The starting design is a 71-residue minibinder modelled against a DUF501 domain-containing protein from Oceanospirillaceae.

Target sequence: MHRFDTRRQVPTPQQLELIEQQIGREPRGIEAVACATDTGLPLVLQMRTLVADQPFPTLYWLSGRDLCRAIGRIEDSGWVKQIEQALQEDDELRATYLAQQQRYVDKRWQLMRDEDRQRIEQLGFSDLFDRYGIGGIAQWDKVRCLHMQYAHWLAEGDNIIGERLEQEFSLSKQAYRL

Starting design: MFDISEEEIEKLKKKKGDYFEFVVAAVELFGLPEHFSHDPEEKRAIYAYLTLYFAEKGDDEKAREYYKKLQ

Co-folded model of the target and the binder:
Amino acid sequence: MHRFDTRRQVPTPQQLELIEQQIGREPRGIEAVACATDTGLPLVLQMRTLVADQPFPTLYWLSGRDLCRAIGRIEDSGWVKQIEQALQEDDELRATYLAQQQRYVDKRWQLMRDEDRQRIEQLGFSDLFDRYGIGGIAQWDKVRCLHMQYAHWLAEGDNIIGERLEQEFSLSKQAYRL
Amino acid sequence: MFDISEEEIEKLKKKKGDYFEFVVAAVELFGLPEHFSHDPEEKRAIYAYLTLYFAEKGDDEKAREYYKKLQ
């Protein structure tokens, strides 16, 4: 468990300024801040599923710049390959993760604006939002991107990959400036 | 002119489905984020795809930027 603020809130003007600094451009397509530090620094963004009629299946975007860099170093160390091997070798772990993938897909549909759901259906994109899970992957037993796994865990706690990242590296126990 | 195998890109598009379109959407929203892939081979494919995408779009500056990432 982490102690960051997971209340879903439309970004404040101050948070929008921080997000712009974090991503290096004007923020677009943000539904809410899904996780912030106790000082209000955004760490996870809930993303709109359509941006300019373009489908965007990534529900939770990790925005914290220092946190993204820390996770990048973990990715460079070969950790993703190790956890993907564990998923192949441990049926209980894999079943847990596959169930979490399905709940992620369900949650993305649940959080979708009614107008976006209608537009997605009109444009013929409904199948995309059923097939693509965490990190935009169609093979749900893969991990690909630790940023998206950890963002999901921060926002909802329902991600065994992010949970293991926290257990091993204590990422939520560090101070983040941006 | 970029030295990129279009046959290799088409093979990856078949394997990954709509993933590269999602990458383009993410790049438009966030720039070149660290979020895309740890896998060196997949990273190389992403950079190749983005190079061709932006070259076709006429954004030579971005195309050259991503081409540099291939090495």
């Amino acid at each position: 468990m982490h102690r960051f603020d997971t209340r879903r809130q439309v970004p404040t003007p101050q948070q929008l300024e921080l997000i712009e600094q974090q991503i290096g451009r004007e923020p677009r397509g943000i539904e809410a801040v899904a996780c912030a530090t106790d000082t209000g620094l955004p760490l996870v963004l809930q993303m709109r599923t359509l941006v300019a009629d373009q489908p965007f299946p990534t529900l939770y975007w990790l925005s914290g710049r220092d946190l993204c860099r820390a996770i990048g170093r973990i990715e460079d160390s070969g950790w993703v390959k190790q956890i993907e091997q564990a998923l192949q070798e441990d049926d209980e772990l894999r079943a847990t993760y596959l169930a979490q993938q399905q709940r992620y897909v369900d949650k993305r549909w649940q959080l979708m604006r009614d107008e976006d759901r209608q537009r997605i259906e009109q444009l013929g994109f409904s199948d995309l939002f059923d097939r693509y899970g965490i990190g935009g992957i169609a093979q749900w037993d893969k991990v690909r991107c630790l940023h998206m796994q950890y963002a999901h865990w921060l926002a909802e706690g329902d991600n065994i990959i992010g949970e293991r990242l926290e257990q091993e590296f204590s990422l939520s126990k560090q101070a983040y400036r941006l | 002119m970029f030295d990129i195998s279009e046959e290799e890109i088409e093979k990856l598009k078949k394997k990954k489905g709509d993933y590269f379109e999602f990458v383009v959407a993410a790049v438009e929203l966030f720039g070149l984020p660290e979020h895309f892939s740890h896998d060196p081979e997949e990273k190389r494919a992403i950079y190749a795809y983005l190079t061709l995408y932006f070259a076709e779009k006429g954004d030579d500056e971005k195309a050259r930027e991503y081409y540099k990432k291939l090495q």

The binder's second helix lies along the target. Its Phe22 meets target Pro57, Leu128 and Tyr132, while its Ala26, Leu29 and Phe30 gather around target Phe56. In the following loop, binder Pro33 and His35 rest against target Trp61. Binder Lys16, Tyr19, His38 and Glu42 surround target Arg144.

All structures and binding outcomes here are computational estimates, and none has been measured. Each round edits the parent sequence, the best binder so far, and is compared with it.

Problem: What does histidine 35 to leucine do in the binder's loop?

Solution: Predicted binding is weaker. His35 touches target Trp61, Cys68, His147 and Met148, whereas leucine keeps only Trp61 and His147, suggesting a poorer fit.

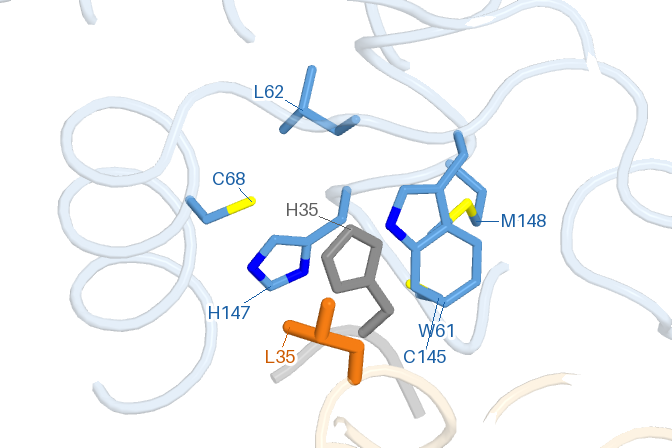
Histidine 35 to leucine near target Trp61 and His147, with the old side chain gray, the new one orange and target residues blue. These views use one predicted model apiece and draw its polar contacts as dashes; only those that persist from model to model count as bonds in the text.

Problem: What follows from proline 33 to phenylalanine?

Solution: The variant ranks far worse. Pro33 lies against target Trp61, but with phenylalanine the binder cannot be placed reliably. The loop may need proline's rigidity or compactness.

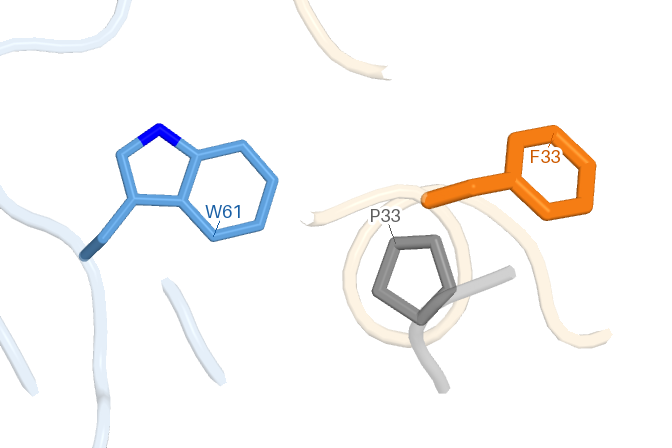
Proline 33 to phenylalanine beside target Trp61.

Problem: How does histidine 35 to isoleucine fare?

Solution: The edit is computed to be unfavorable. Like leucine, isoleucine keeps target Trp61 and His147 but loses Cys68 and Met148. Hydrophobicity alone seems insufficient here.

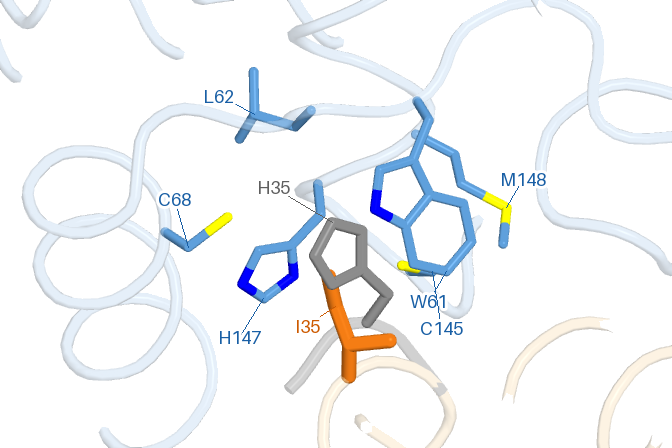
Histidine 35 to isoleucine near target Trp61, Cys68, His147 and Met148.

Problem: What happens with tyrosine 19 to aspartate, in the second helix?

Solution: The modelled interaction gets much weaker. Tyr19 lies against target Arg144, and the aspartate variant has no dependable placement. An opposite charge apparently cannot replace the ring's broad surface.

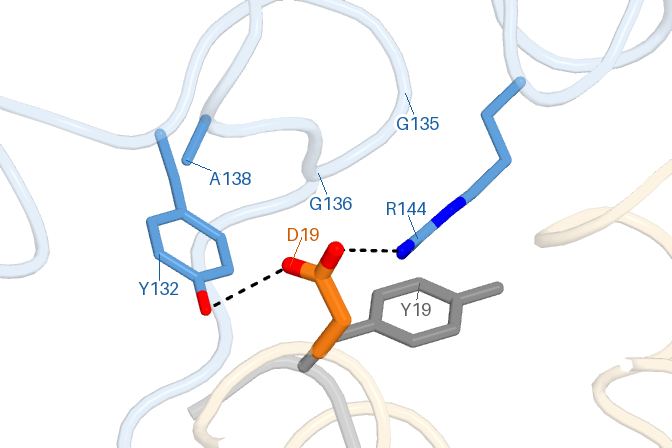
Tyrosine 19 to aspartate near target Tyr132 and Arg144.

Problem: What about lysine 16 to aspartate, in the loop before that helix?

Solution: This is predicted to stabilize the complex. Lys16 holds a positive charge near target Arg144, whereas aspartate forms a salt bridge with it and hydrogen bonds to the target's Ala138 backbone. Trading repulsion for attraction probably explains the gain. Binder Val27 and His38 also gain backbone hydrogen bonds, to target Arg25 and Arg144 respectively. Asp16 joins the parent sequence.

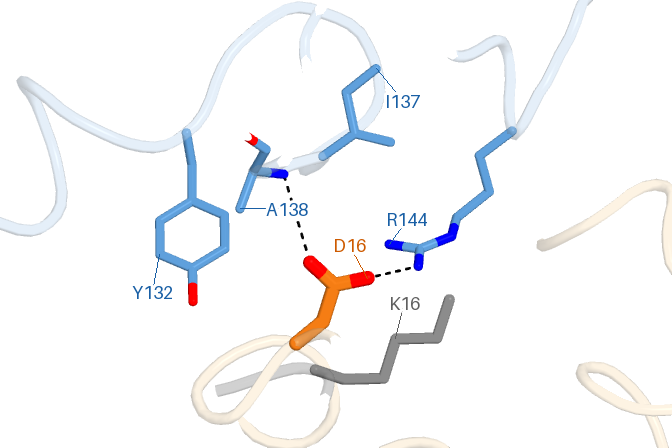
Lysine 16 to aspartate near target Ala138 and Arg144.

Problem: How does the complex respond to tyrosine 19 to lysine?

Solution: Predicted binding is far weaker. The ring's contact with target Arg144 gives way to a like charge beside it, and binder Asp16 and Asp18 lose hydrogen bonds to the target. Both charges fare badly at position 19, so losing the ring may be the shared cause.

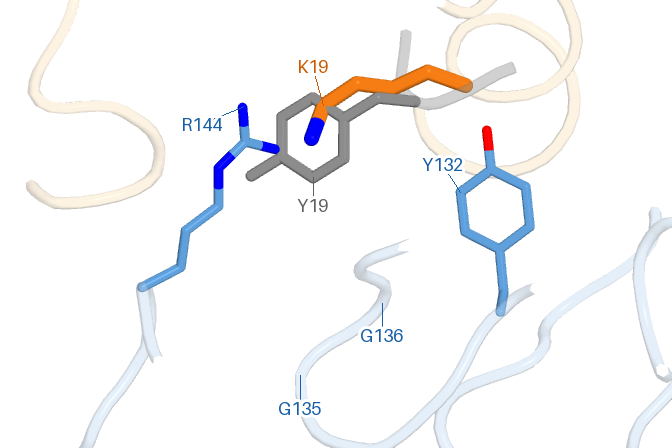
Tyrosine 19 to lysine near target Tyr132 and Arg144.

Problem: What comes of combining tyrosine 19 to glutamine, glutamate 28 to valine, leucine 29 to phenylalanine and histidine 38 to leucine?

Solution: The combination ranks far worse. In the parent sequence, Tyr19 and His38 contact target Arg144, and Glu28 and Leu29 contact target Arg28. The variant's position is too uncertain for new contacts to be read, and no single edit can be blamed.

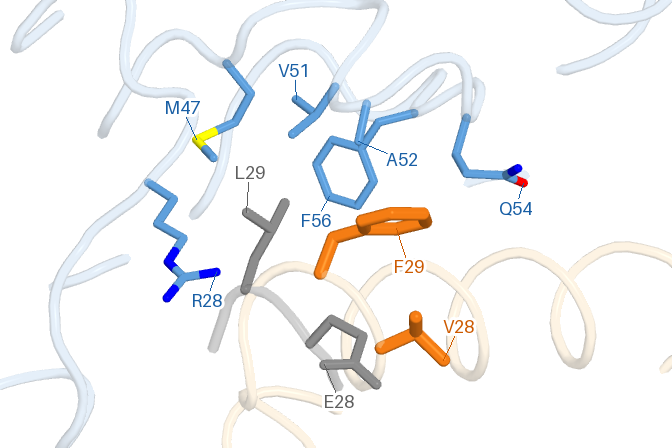
Leucine 29 to phenylalanine and glutamate 28 to valine near target Arg28, Val51 and Phe56.

Problem: How do aspartate 18 to valine, tyrosine 19 to phenylalanine, glutamate 28 to glutamine and phenylalanine 36 to proline fare together?

Solution: The set is computed to be unfavorable. Val18 still touches target Tyr132 but lacks aspartate's hydrogen bonds to it and its salt bridge with target Arg131. Gln28 loses the backbone hydrogen bond to target Arg28. Phe19 preserves the contact with target Arg144, and Pro36 adds target Cys145 and Met148 to Trp61. The polar losses may outweigh the added packing.

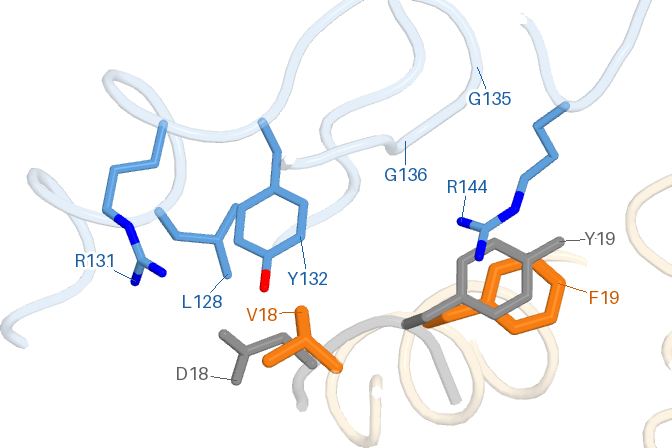
Aspartate 18 to valine and tyrosine 19 to phenylalanine near target Arg131, Tyr132 and Arg144.

Problem: What is the effect of glutamate 28 to proline?

Solution: The modelled interaction gets weaker. The backbone hydrogen bond at this position moves from target Arg28 to Arg25, and contacts rearrange along the helix, with binder Asp16 losing its bond to target Ala138. Proline may distort the helix.

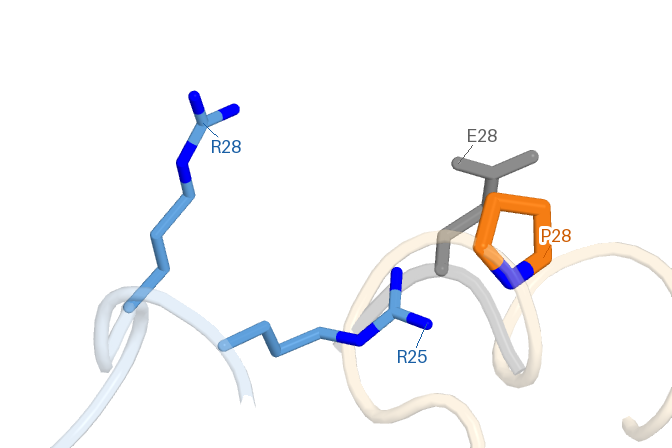
Glutamate 28 to proline near target Arg25 and Arg28.

Problem: What does histidine 35 to glutamine do?

Solution: It ranks better. In the current parent sequence, His35 touches only target Cys68 and His147. Glutamine also reaches Trp61 and Met148 and hydrogen bonds to the target's Leu62 backbone. Its flexible polar side chain offers a bond that leucine and isoleucine cannot, which plausibly helps. Gln35 is carried forward.

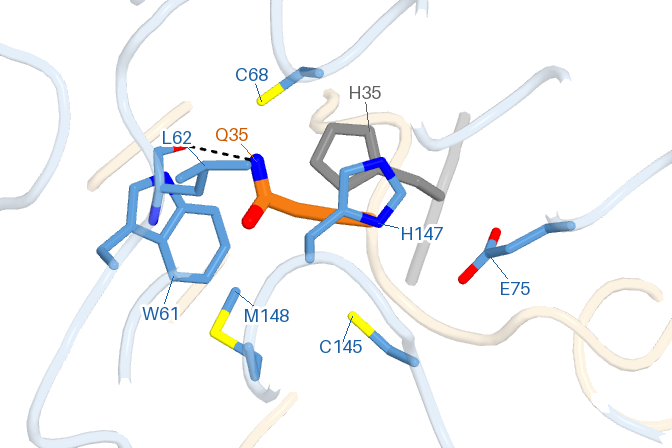
Histidine 35 to glutamine near target Trp61, Leu62, Cys68, His147 and Met148.

Problem: And histidine 38 to serine, further along the loop?

Solution: The edit is predicted to destabilize the complex. Serine still touches target Glu75 and Val80 and bonds to the Arg144 backbone. However, it loses histidine's packing against Arg144 and its hydrogen bond to the target's Val143 backbone, probably because it is too short.

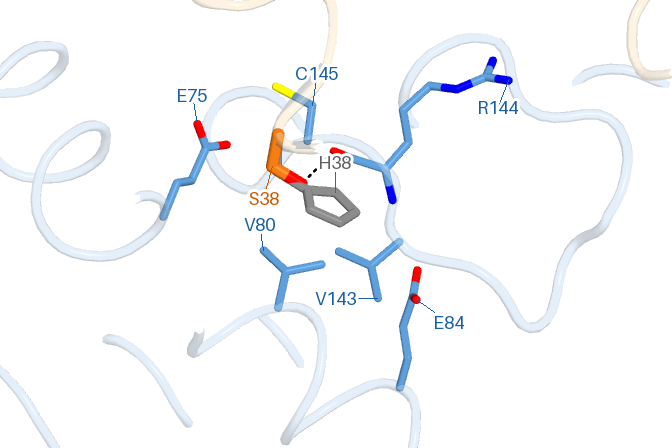
Histidine 38 to serine near target Glu75, Val80, Val143 and Arg144.

Problem: What results from phenylalanine 22 to glutamate, alanine 25 to proline, glutamate 34 to aspartate and histidine 38 to asparagine?

Solution: Predicted binding is much weaker. Glu22 hydrogen bonds to target Thr58 but gives up the ring's contacts with Leu128, Tyr132 and Gly136. Asn38 loses target Glu75 and Val143, Pro25 adds target Val51 and Gln54, and Asp34 loses a marginal contact with target His147. Placing a charge in a hydrophobic patch may be costly, though that edit is not isolated.

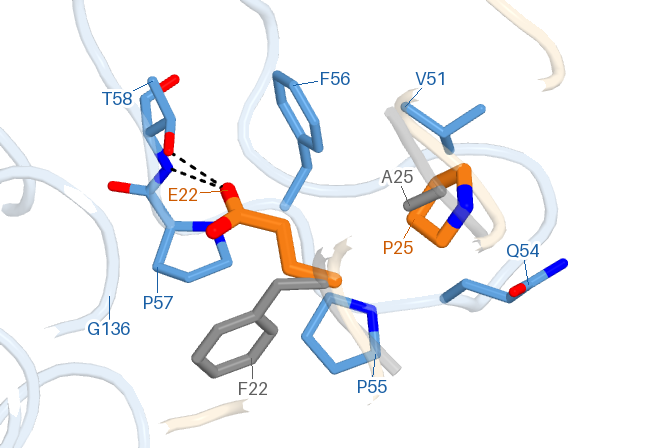
Phenylalanine 22 to glutamate and alanine 25 to proline near target Val51, Phe56, Pro57 and Thr58.

Problem: What happens with leucine 29 to isoleucine, phenylalanine 30 to glutamine, glutamate 34 to threonine and histidine 38 to lysine?

Solution: This variant ranks far worse, and no trustworthy arrangement emerges. It removes the Phe30 ring from target Ile23, Met47, Phe56 and Trp61, reshapes the neighboring Leu29, and puts a positive charge at position 38, near target Arg144. Any of these could contribute, while Glu34 has little contact to lose.

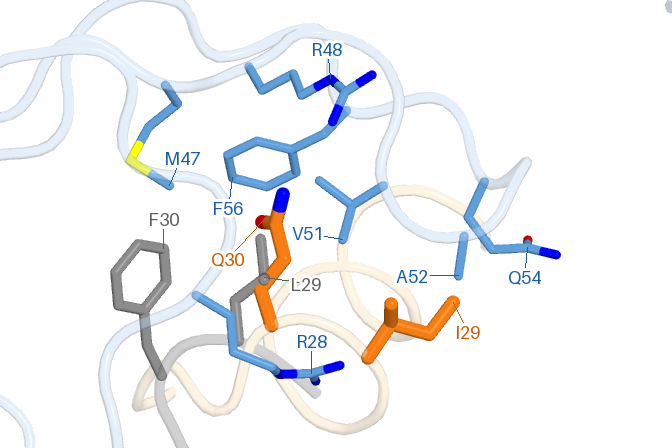
Phenylalanine 30 to glutamine and leucine 29 to isoleucine, laid onto the earlier design's pose near target Met47, Val51 and Phe56.

Problem: What about glutamate 28 to leucine, leucine 29 to phenylalanine, phenylalanine 36 to glutamine and histidine 38 to isoleucine?

Solution: The modelled interaction gets far weaker, and the binder shifts. Phe29 meets target Ala52 and Gln54 in place of Val51 and Phe56, and Ile38 retains none of histidine's contacts. Leu28 keeps the backbone bond to target Arg28, and position 36 remains peripheral. Bulk at 29 or the loss of His38 may drive the shift.

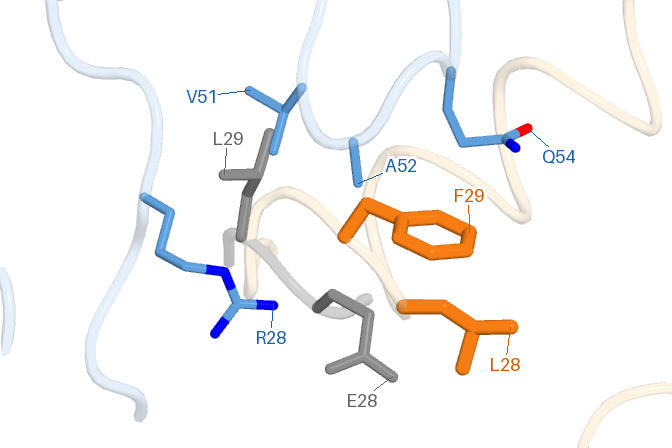
Leucine 29 to phenylalanine and glutamate 28 to leucine near target Arg28 and Val51, with the old binder laid onto the new pose.

Problem: How does aspartate 18 to proline fare?

Solution: It is computed to be unfavorable. Proline stays against target Leu128 and Tyr132 but loses the Arg131 salt bridge and the hydrogen bonds to Tyr132. As with valine, packing alone seems a poor substitute for polar contacts.

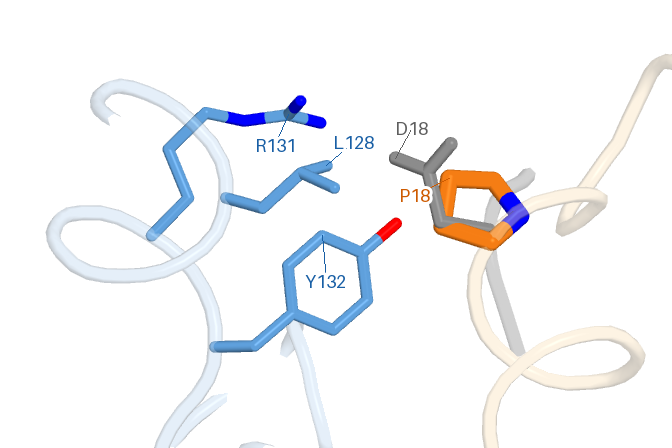
Aspartate 18 to proline near target Leu128, Arg131 and Tyr132.

Problem: What follows from alanine 25 to valine, glutamate 28 to aspartate, phenylalanine 36 to methionine and lysine 62 to leucine?

Solution: Predicted binding is stronger. Val25 extends alanine's contact with target Phe56 to Val51 and Gln54. Asp28 adds a salt bridge with target Arg28 and a backbone hydrogen bond to target Arg25. Met36 reaches target Trp61, where phenylalanine only grazes Arg144 and Cys145. Binder Leu62, in the fourth helix, makes no lasting contact but removes a positive charge near target Arg25. Binder Pro33 and Gln35 lose some packing. All four edits are kept, and their contributions cannot be separated.

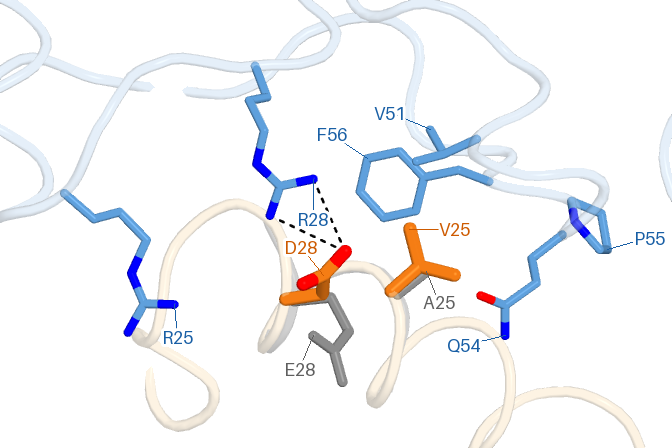
Alanine 25 to valine and glutamate 28 to aspartate near target Arg25, Arg28, Val51, Gln54 and Phe56.

This last variant is the best overall, carrying Asp16, Val25, Asp28, Gln35, Met36 and Leu62. It ranks far better than the start, and its interface is predicted with confidence.

Final design: MFDISEEEIEKLKKKDGDYFEFVVVAVDLFGLPEQMSHDPEEKRAIYAYLTLYFAEKGDDELAREYYKKLQ

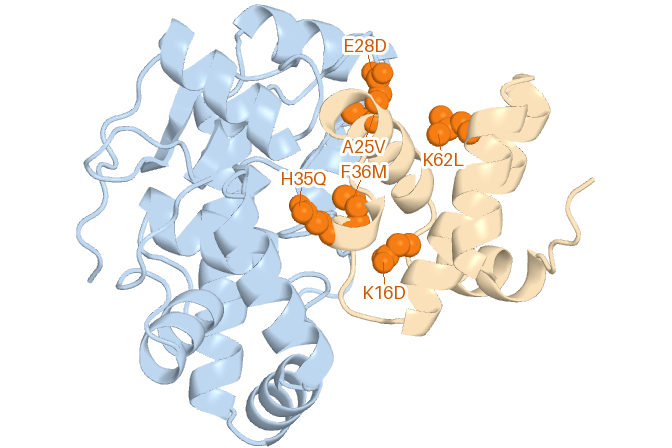
The whole final complex, with the target pale blue, the binder pale orange and side chains that differ from the start as orange spheres.

Against this target, the predictions favor a hydrophobic helix face bordered by acidic residues. Binder Phe22, Val25, Ala26, Leu29 and Phe30 cover the surface around target Phe56, Pro57 and Trp61, although the evidence for these positions comes from contacts and combined edits. Aspartate suits binder position 16 beside target Arg144, position 18 beside target Tyr132 and, less certainly, position 28 beside target Arg28.

The predictions also favor an aromatic ring at binder position 19, proline at 33, glutamine at 35 and histidine at 38. They count against lysine at 16, either charge at 19, proline at 18 or 28, a bulky ring at 33, branched hydrophobic side chains at 35 and a short serine at 38.